# Binder variants against a Eubacteriales acetyltransferase

Target, an acetyltransferase from Eubacteriales: MEKDTRTEFEKMEAGEMFWNSDAKIGELKKHARRLADRFNATTEDEDQLRLSLLKELFGDCDDDIFIKPPFHCDYGFHIHVGKNFFANFQCVMLDAAPITIGDNCLMGPQTCLYTVSHPMDSKTRIANYVSGQPITIGDNVWFGGNCIVLPGVNIGNNVVVGAGSVVTKDIPDNAVVVGNPARIIRYTT

Starting minibinder: GYKPAEEQYHIVKKMYDEILADFKKDYPNPEDYPDPDDPENEEYYEELAILEEMGEGFKEYEESQ

Structure prediction before any mutation:
């Protein structure tokens, strides 16, 4: 039987199930956590330090990025945001797979983007294997507070996600959604 | 001033104004929906809640200027 010779990092980058206890995976998460801990310890008088930490943490962001601490993520380098990105307090991005966000996104407080999930098989889950499915979010998307976006969801452009929504399926352009599970209640014109 | 914050405001405000205009067209008589706990009024109050949430964000931004 031929063994898979790929590293766990290579499996993660391929979007396949990977062993979450791998030493390299652990070091990548520690690196991100150290940066996030420093960001979360900053004050309102430290805008330049905040920017420099986010530029080092995120895979891509513009110089106009603004995030109110605290902010939490797993890796940081899988997070790509466009221009004019704003996130309010206590937002979370679990970026085992890429999270890609366009321009002018506003995240209300305590809004969470989850790309990671555990397998349904209990033996595999207990052994600490996980997988990720990417999230994509277009331009001009507004999230109310306490929204959750589940793994693999693609959200289009010009979307409003009402507070408390749990987004389990793709959202087309120009939709207004609310609820758990989120449903389209209107299209903008 | 921080120009990107101002641009964010105008983009979201435009989106809000469009939703509000359509909401008023679909629900021209608020008195038709007197009881927020009545399941028949759920859609009206759900959309109203979104508009109110967006509106509170504008008040906070506008007061900070």
């Amino acid at each position: 039987m031929e063994k898979d010779t790929r590293t766990e990092f290579e499996k993660m980058e391929a979007g396949e199930m990977f062993w979450n206890s791998d030493a390299k995976i652990g070091e990548l998460k520690k690196h991100a956590r150290r940066l996030a801990d420093r960001f979360n310890a900053t004050t309102e008088d430290e805008d330049q330090l905040r920017l420099s930490l986010l530029k080092e943490l995120f895979g891509d962001c513009d110089d106009d990025i603004f995030i109110k601490p605290p902010f939490h993520c797993d890796y940081g380098f899988h997070i790509h945001v466009g221009k004019n990105f704003f996130a309010n307090f206590q937002c979370v991005m679990l970026d085992a797979a890429p999270i890609t966000i366009g321009d002018n996104c506003l995240m209300g407080p305590q809004t969470c983007l989850y790309t990671v999930s555990h397998p349904m098989d209990s033996k595999t889950r207990i052994a600490n294997y996980v997988s990720g499915q990417p999230i994509t979010i277009g331009d001009n998307v507004w999230f109310g507070g306490n929204c959750i976006v589940l793994p693999g969801v693609n959200i289009g452009n010009n979307v409003v996600v009402g507070a408390g929504s749990v987004v389990t399926k793709d959202i087309p352009d120009n939709a207004v959604v609310v609820g758990n599970p989120a449903r389209i209640i209107r299209y903008t014109t | 001033g921080y120009k990107p914050a101002e641009e964010q405001y105008h983009i979201v405000k435009k989106m809000y104004d469009e939703i509000l205009a359509d909401f008023k067209k679909d629900y021209p008589n608020p008195e038709d929906y007197p009881d927020p706990d009545d399941p028949e009024n759920e859609e009206y109050y759900e959309e109203l809640a979104i508009l109110e949430e967006m509106g509170e964000g504008f008040k906070e931004y506008e007061e900070s200027q």

Nothing here has been tested at the bench: all structures and changes in binding are computed predictions.

## P4Y/M15H

In the starting binder, loop residue P4 rests against target D64, and M15 in helix 1 meets target N158. Were the binder to take on P4Y/M15H, the predicted result would be a large loss of binding, so neither edit is kept. The variant cannot be placed reliably on the target, and the two effects cannot be separated.

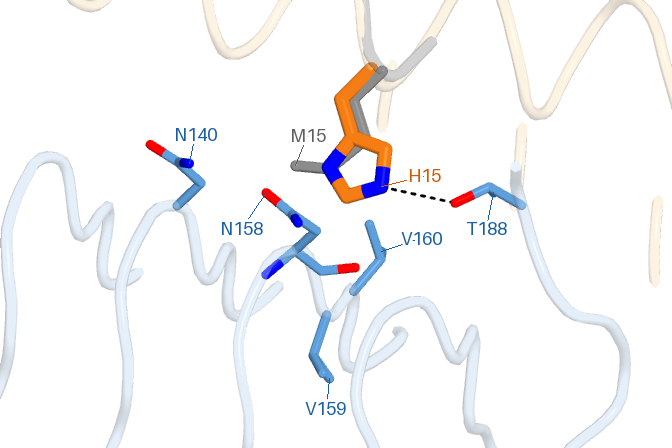
M15H near target N140, N158 and V160, with the old side chain gray, the new one orange and target residues blue. The close-ups each come from a single predicted structure, whose polar contacts are dashed; some don't hold up in repeat predictions, and the text doesn't count them.

## P4L/E42R

This variant replaces the proline beside target D64 and helix 2 residue E42, which grazes target R183. P4L/E42R makes predicted binding weaker, and the starting design stands. L4 reaches target L106, while R42 finds no lasting partner. A positive charge near R183 may be unfavorable, although that edit is not tested alone.

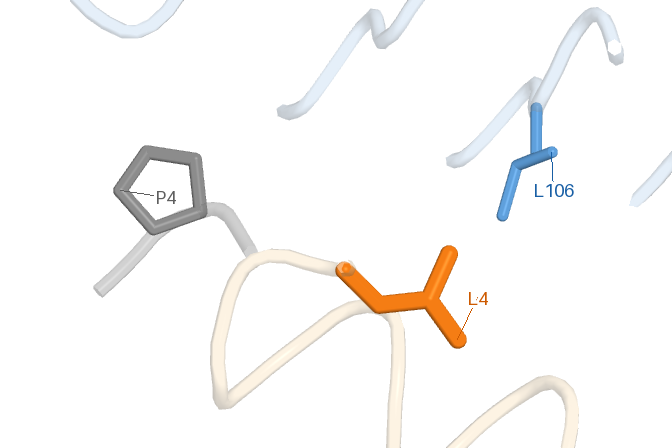
P4L beside target L106, with the old binder laid onto the new pose.

## D22G

D22, in helix 1, lies against target R186. Computed binding by the D22G variant surpasses that of the starting design, making it the best design so far. G22 hydrogen-bonds to R186 through its backbone, and binder E18 gains contact with target T188. Removing the side chain may let this part of the helix settle closer.

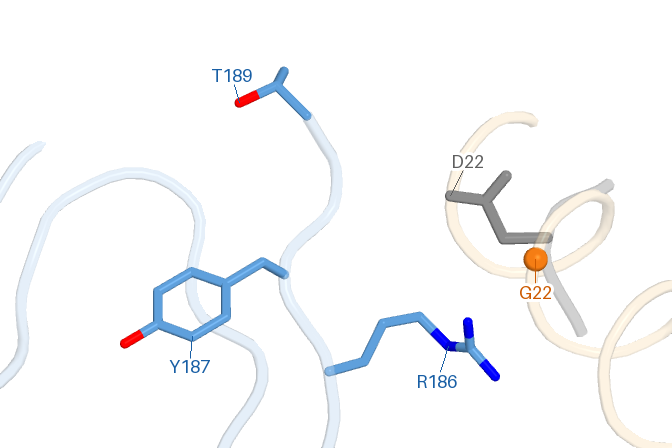
D22G with target R186, Y187 and T189.

## Y2W

Y2, in the binder's N-terminal loop, contacts target F66 and F86. What Y2W produces is essentially unaltered predicted binding, and tyrosine stays. W2 meets the same phenylalanines, suggesting that the larger ring adds little in this setting.

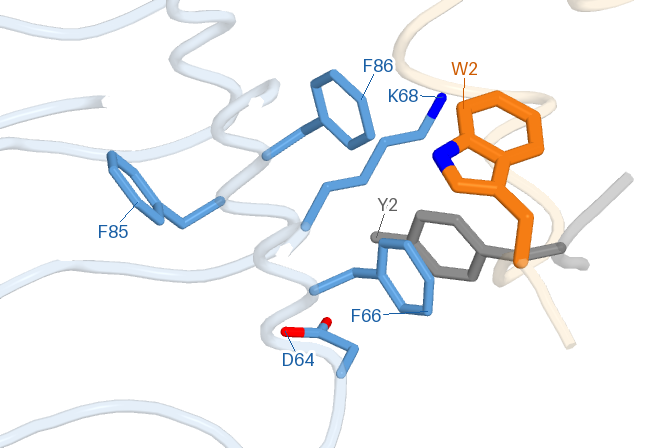
Y2W near target F66, K68 and F86.

## E46W

E46 in helix 2 touches target V178 and forms a salt bridge with target R183. With E46W, the expected result is a loss of binding, so the edit is dropped. W46 keeps the V178 contact but cannot pair with the arginine, which binder E42 takes up. Binder Q8 also loses its hydrogen bond to the target C105 backbone, and binder M54 leaves target V160. The replacement salt bridge apparently does not cover these losses.

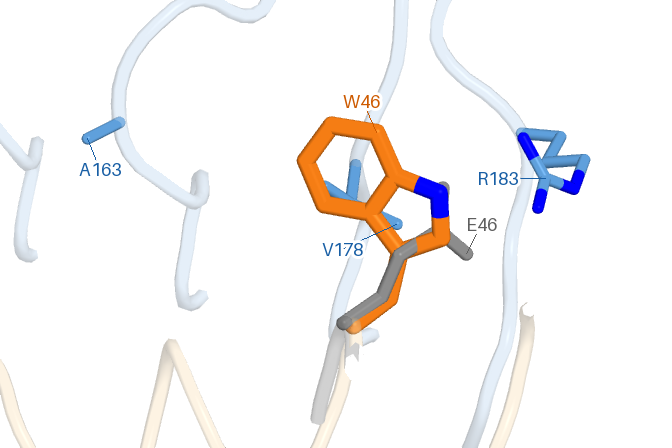
E46W with target A163, V178 and R183.

## K3R/A5T

Neither K3 nor A5, both in the binder's N-terminal loop, has a consistent target partner. K3R/A5T makes no appreciable difference to modelled binding and is not retained. R3 remains unengaged and T5 only brushes target N84, as might be expected of mild changes at the interface's edge.

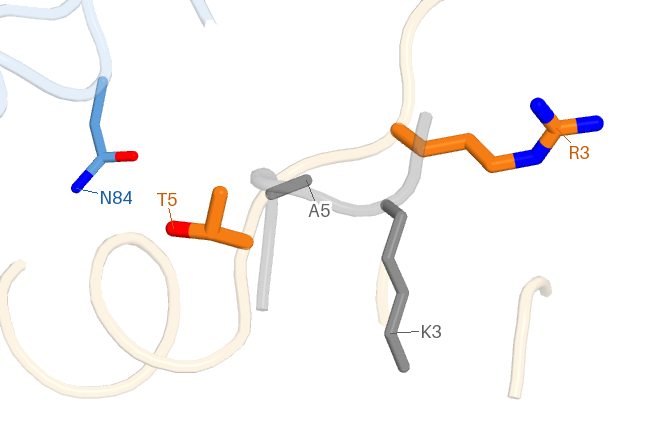
K3R and A5T, shown with target N84.

## E18K/I50R

E18 in helix 1 contacts target T188, and I50 in helix 2 covers target G162. Predicted binding by the E18K/I50R variant falls far behind that of the best design so far, and the pair is discarded. No dependable bound arrangement emerges. A long, charged arginine may fit poorly where isoleucine lay against the target backbone, but the charge reversal at position 18 could also be responsible.

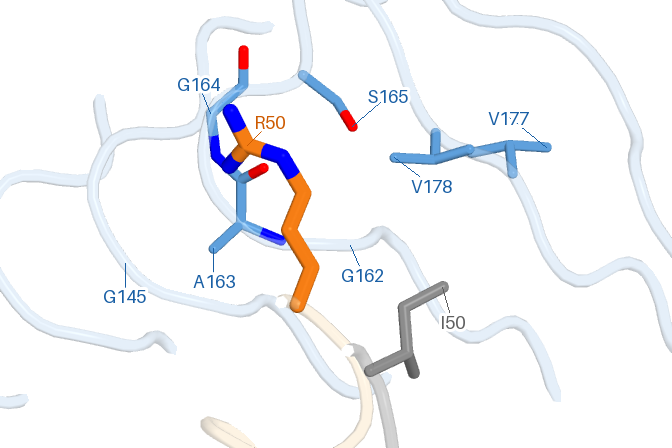
I50R near target G162, A163 and V178, with the variant laid onto the earlier design's pose.

## P4N/V12K

Binder P4 now lacks a regular partner, while V12 in helix 1 sits against target W142. P4N/V12K produces weaker computed binding and is set aside. N4 hydrogen-bonds to target N84, and K12 lies along target L106 and W142. Elsewhere, helix 2 gains contacts, but helix 1 loses those with target C105, N140 and T188. The cost of placing a charge on a hydrophobic patch may outweigh the gains.

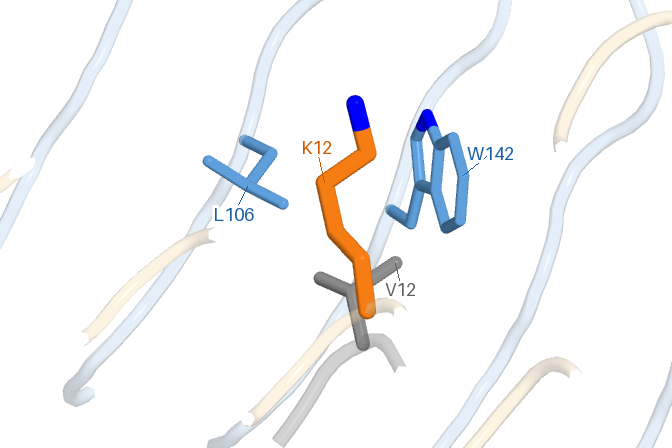
V12K with target L106 and W142.

## E53V

E53 in helix 2 lies against target W142 and G144 and hydrogen-bonds to the backbone of target G145. Were the binder to adopt E53V, predicted binding would fall sharply, so glutamate stays. V53 holds no stable contact with the target. Valine is probably too short to reach this loop, and its side chain cannot accept a hydrogen bond.

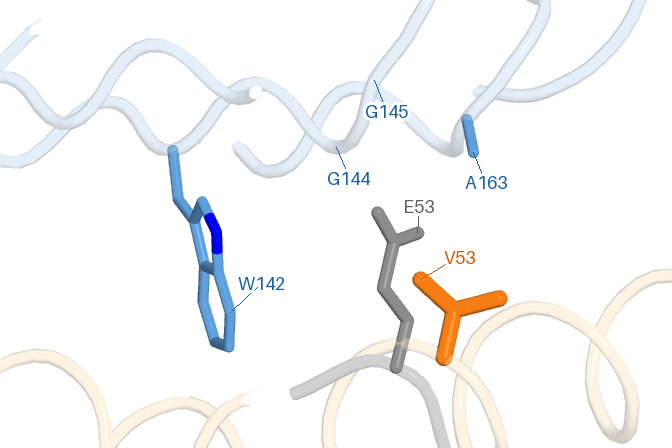
E53V with target W142, G144, G145 and A163.

## A5T/F58L

Neither loop residue A5 nor F58 in helix 2 engages the target consistently. A5T/F58L makes predicted binding stronger, and both edits join D22G in the best design so far. T5 skims target N84, and L58 has no lasting contact. Binder Q8 settles against N84 while losing its contacts with target C105 and L106. These shifts do not clearly explain the gain. The neutral K3R/A5T result hints at a role for F58L without isolating it.

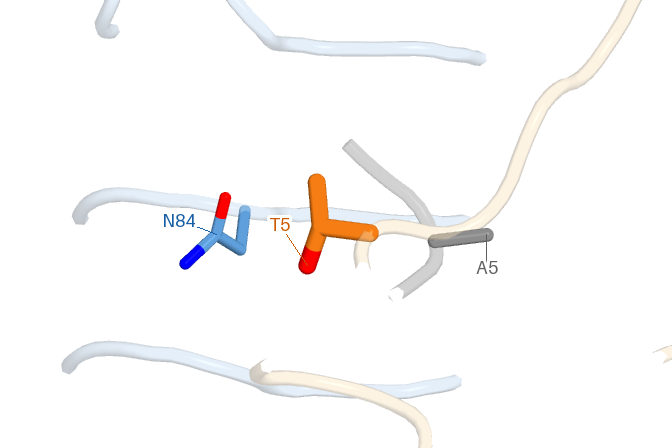
A5T beside target N84.

## E18L/E47V

Binder E18 touches target T188, while E47 in helix 2 rests on target I185 and R186 and forms a salt bridge with the latter. Modelled binding by E18L/E47V trails that of the best design so far by a wide margin, and both glutamates stay. The variant has no trustworthy placement on the target. Losing the charge partner for R186 is a plausible cause, though E18L may contribute.

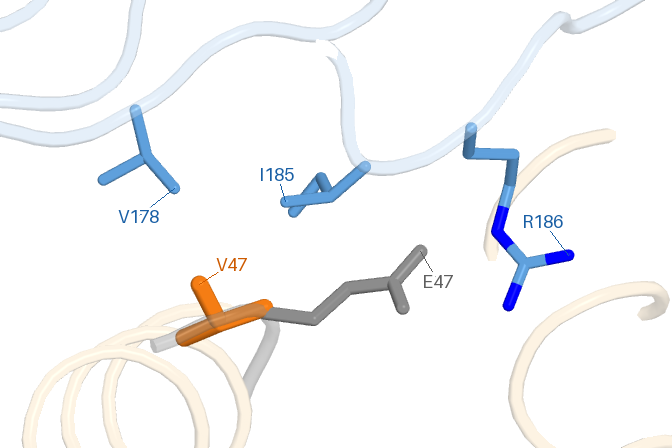
E47V near target V178, I185 and R186, with the variant laid onto the earlier design's pose.

## Y2W/K3R

Binder Y2 lies against target F66 and F86, and its neighbor K3 has no fixed partner. What Y2W/K3R yields is about the same predicted binding, so it is not carried forward. W2 contacts target F86 and L106, R3 stays free, and binder M15 loses target N158. The tryptophan seems to trade one hydrophobic contact for another.

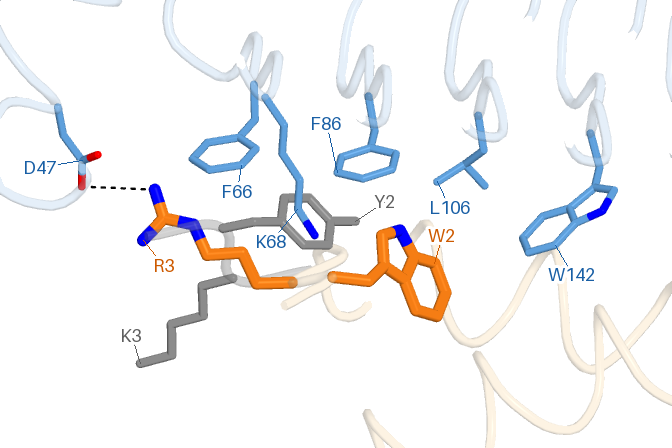
Y2W and K3R near target F66, F86 and L106, with the old binder laid onto the new pose.

## Y2M/E53M

Methionine replaces both Y2, which contacts target F66 and F86, and E53, which touches target W142 and bonds to the target G145 backbone. Were the binder to carry Y2M/E53M, it would be expected to bind less well, so neither edit is kept. M2 only grazes target F66, K68 and F86. M53 reaches target G144 and A163 without the hydrogen bond, and helix 1 loses contact with target W142 and N158. Either the missing ring or the missing carboxylate could account for the decline.

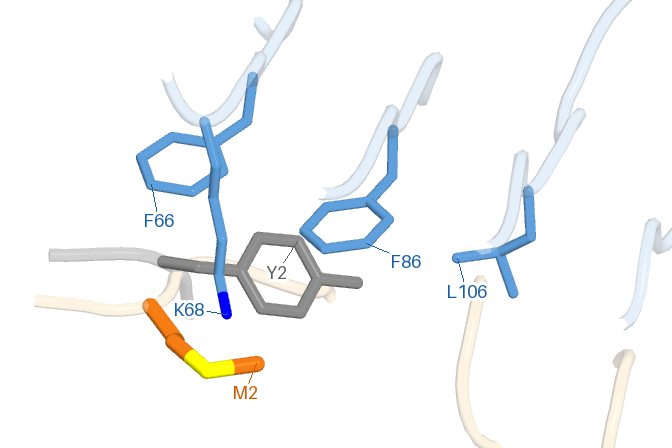
Y2M with target F66, K68, F86 and L106.

## G1S/I19L

The backbone of binder G1 hydrogen-bonds to target D47, and I19 in helix 1 nestles among target V160, V176 and T188. G1S/I19L makes computed binding weaker and is dropped. S1 holds no steady contact, and L19 merely brushes target V176 and R186. Binder Q8 and E18 also lose packing against target N84 and T188, respectively. Isoleucine's branching may suit this surface better than leucine's, although G1S could share the cost.

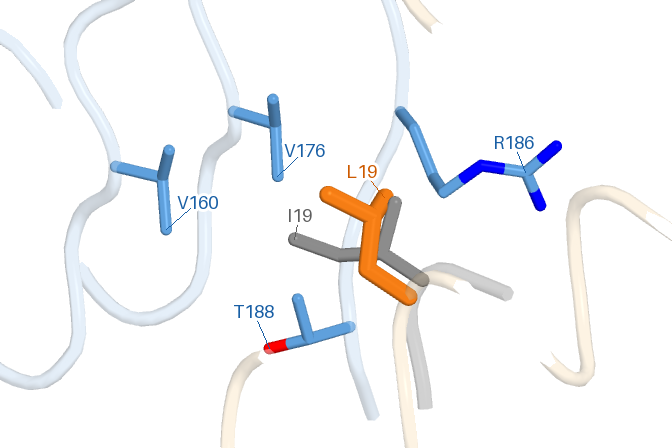
I19L with target V160, V176, R186 and T188.

## Y2W/P4L

In the binder's N-terminal loop, Y2 meets target F66 and F86, while P4 is unengaged. Predicted binding by Y2W/P4L exceeds that of the best design so far, and both edits are carried forward. W2 now lies among target F86, M107, G108 and W142, and L4 covers target L106. Binder K3 takes up contact with F66 and F86, and the G1 backbone bonds to target K68, though binder E53 leaves W142. Y2W alone is neutral and P4L/E42R is unfavorable on earlier designs, so the two edits may cooperate to reseat the loop.

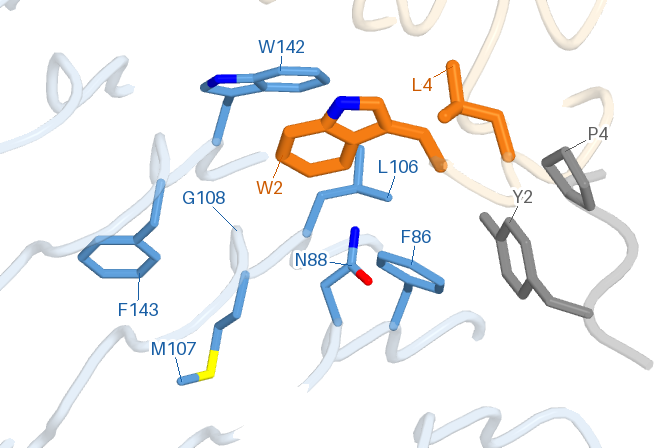
Y2W and P4L near target F86, L106, M107, G108 and W142, with the old binder laid onto the new pose.

## M54V

M54 in helix 2 spans target W142 and V160. M54V produces little change in predicted binding, and methionine stays. V54 keeps only W142. Binder W2 and E47 gain packing against target L106 and R186, respectively, while binder E18, I19 and E43 give up interactions. A smaller hydrophobic side chain appears sufficient here.

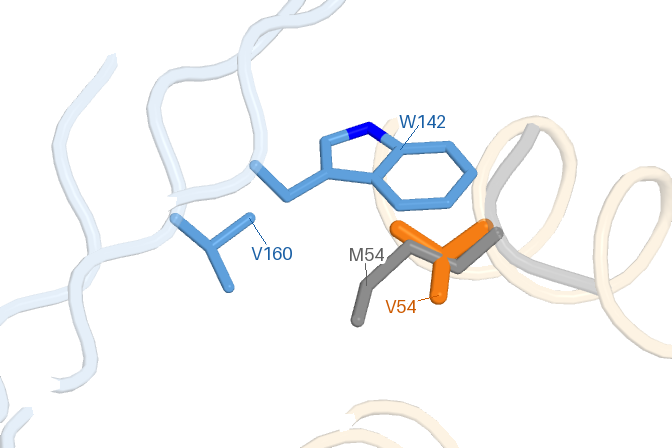
M54V with target W142 and V160.

## W2Y/L58F

This variant restores two starting residues, replacing W2, which contacts target F86, M107, G108 and W142, and L58, which has no regular partner. Were the binder to revert in this way, the modelled result would be a loss of binding, so W2 and L58 remain. Y2 returns to target F66 and F86, binder K3 loses both, and the bond from G1 to target K68 disappears. F58 stays unengaged. The loop arrangement thus seems to depend on tryptophan, though position 58 may also affect the outcome.

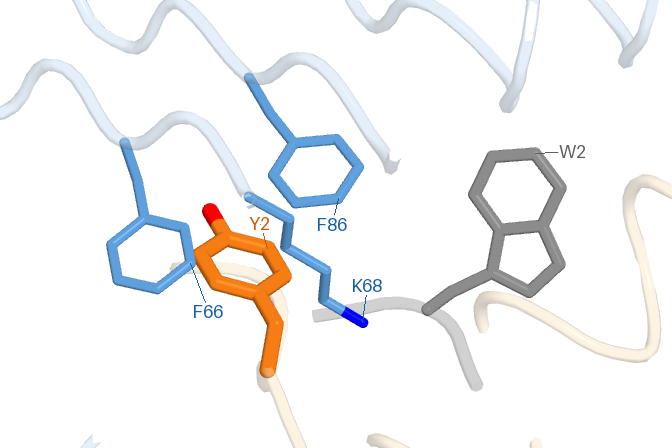
W2Y near target F66, K68 and F86, with the old binder laid onto the new pose.

## E18Y/G22D

In helix 1, E18 touches target T188 and hydrogen-bonds to target T189, while the G22 backbone bonds to target R186. Computed binding by E18Y/G22D resembles that of the best design so far, which is retained. Y18 lies along target Y187, T188 and T189, keeping a bond to the T189 backbone, and D22 adds a salt bridge to R186. However, binder I19 loses target V160, and binder E43 loses its salt bridge to target R183. Since D22G alone is favorable earlier, tyrosine may be offsetting the cost of restoring aspartate.

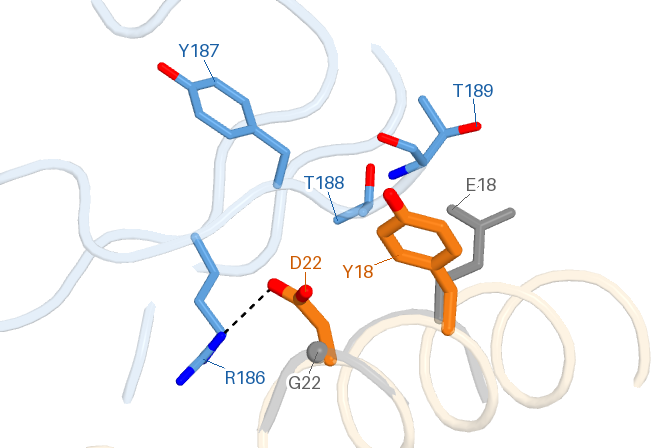
E18Y and G22D with target R186, Y187, T188 and T189.

## Final design and target preferences

The best design overall carries Y2W/P4L/A5T/D22G/F58L. It is predicted to bind far better than the starting design, with a confidently modelled interface.

Final sequence: GWKLTEEQYHIVKKMYDEILAGFKKDYPNPEDYPDPDDPENEEYYEELAILEEMGEGLKEYEESQ

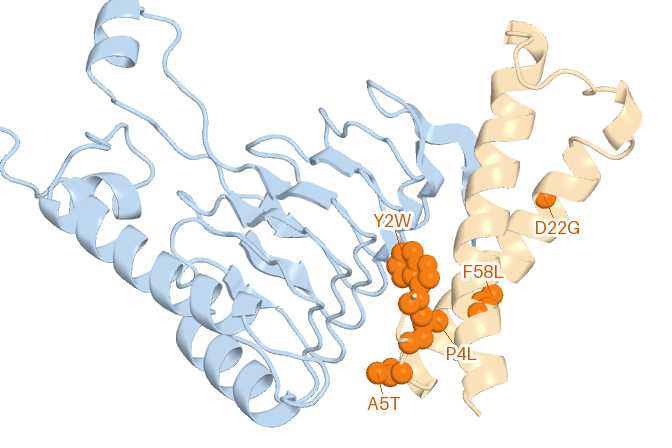
The final complex, with the target pale blue, the binder pale orange and side chains that differ from the start as orange spheres.

The predictions favor a binder that covers the target's hydrophobic surface from F86 and L106 through W142 to V160 and V176. In the binder's N-terminal loop, this means tryptophan at position 2 together with leucine at 4. On the helices, it means nonpolar side chains such as V12, M15, I19, I50 and M54, with valine tolerated at 54. Glycine is favored at 22 when glutamate occupies 18, and T5 with L58 helps for reasons the contacts leave unclear.

Around that surface, the predictions favor acidic binder residues: E53 for the target G145 backbone, E46 for target R183, and E47 and D26 for target R186. Binder E7 and Q8 add hydrogen bonds at target N84. The clearest edits to avoid are E53V and E46W, each unfavorable alone. Paired edits also argue, less directly, against positive charge at 12 or 50, removing the acid at 47, losing the aromatic ring at 2, and reshaping the side chains at 15 or 19.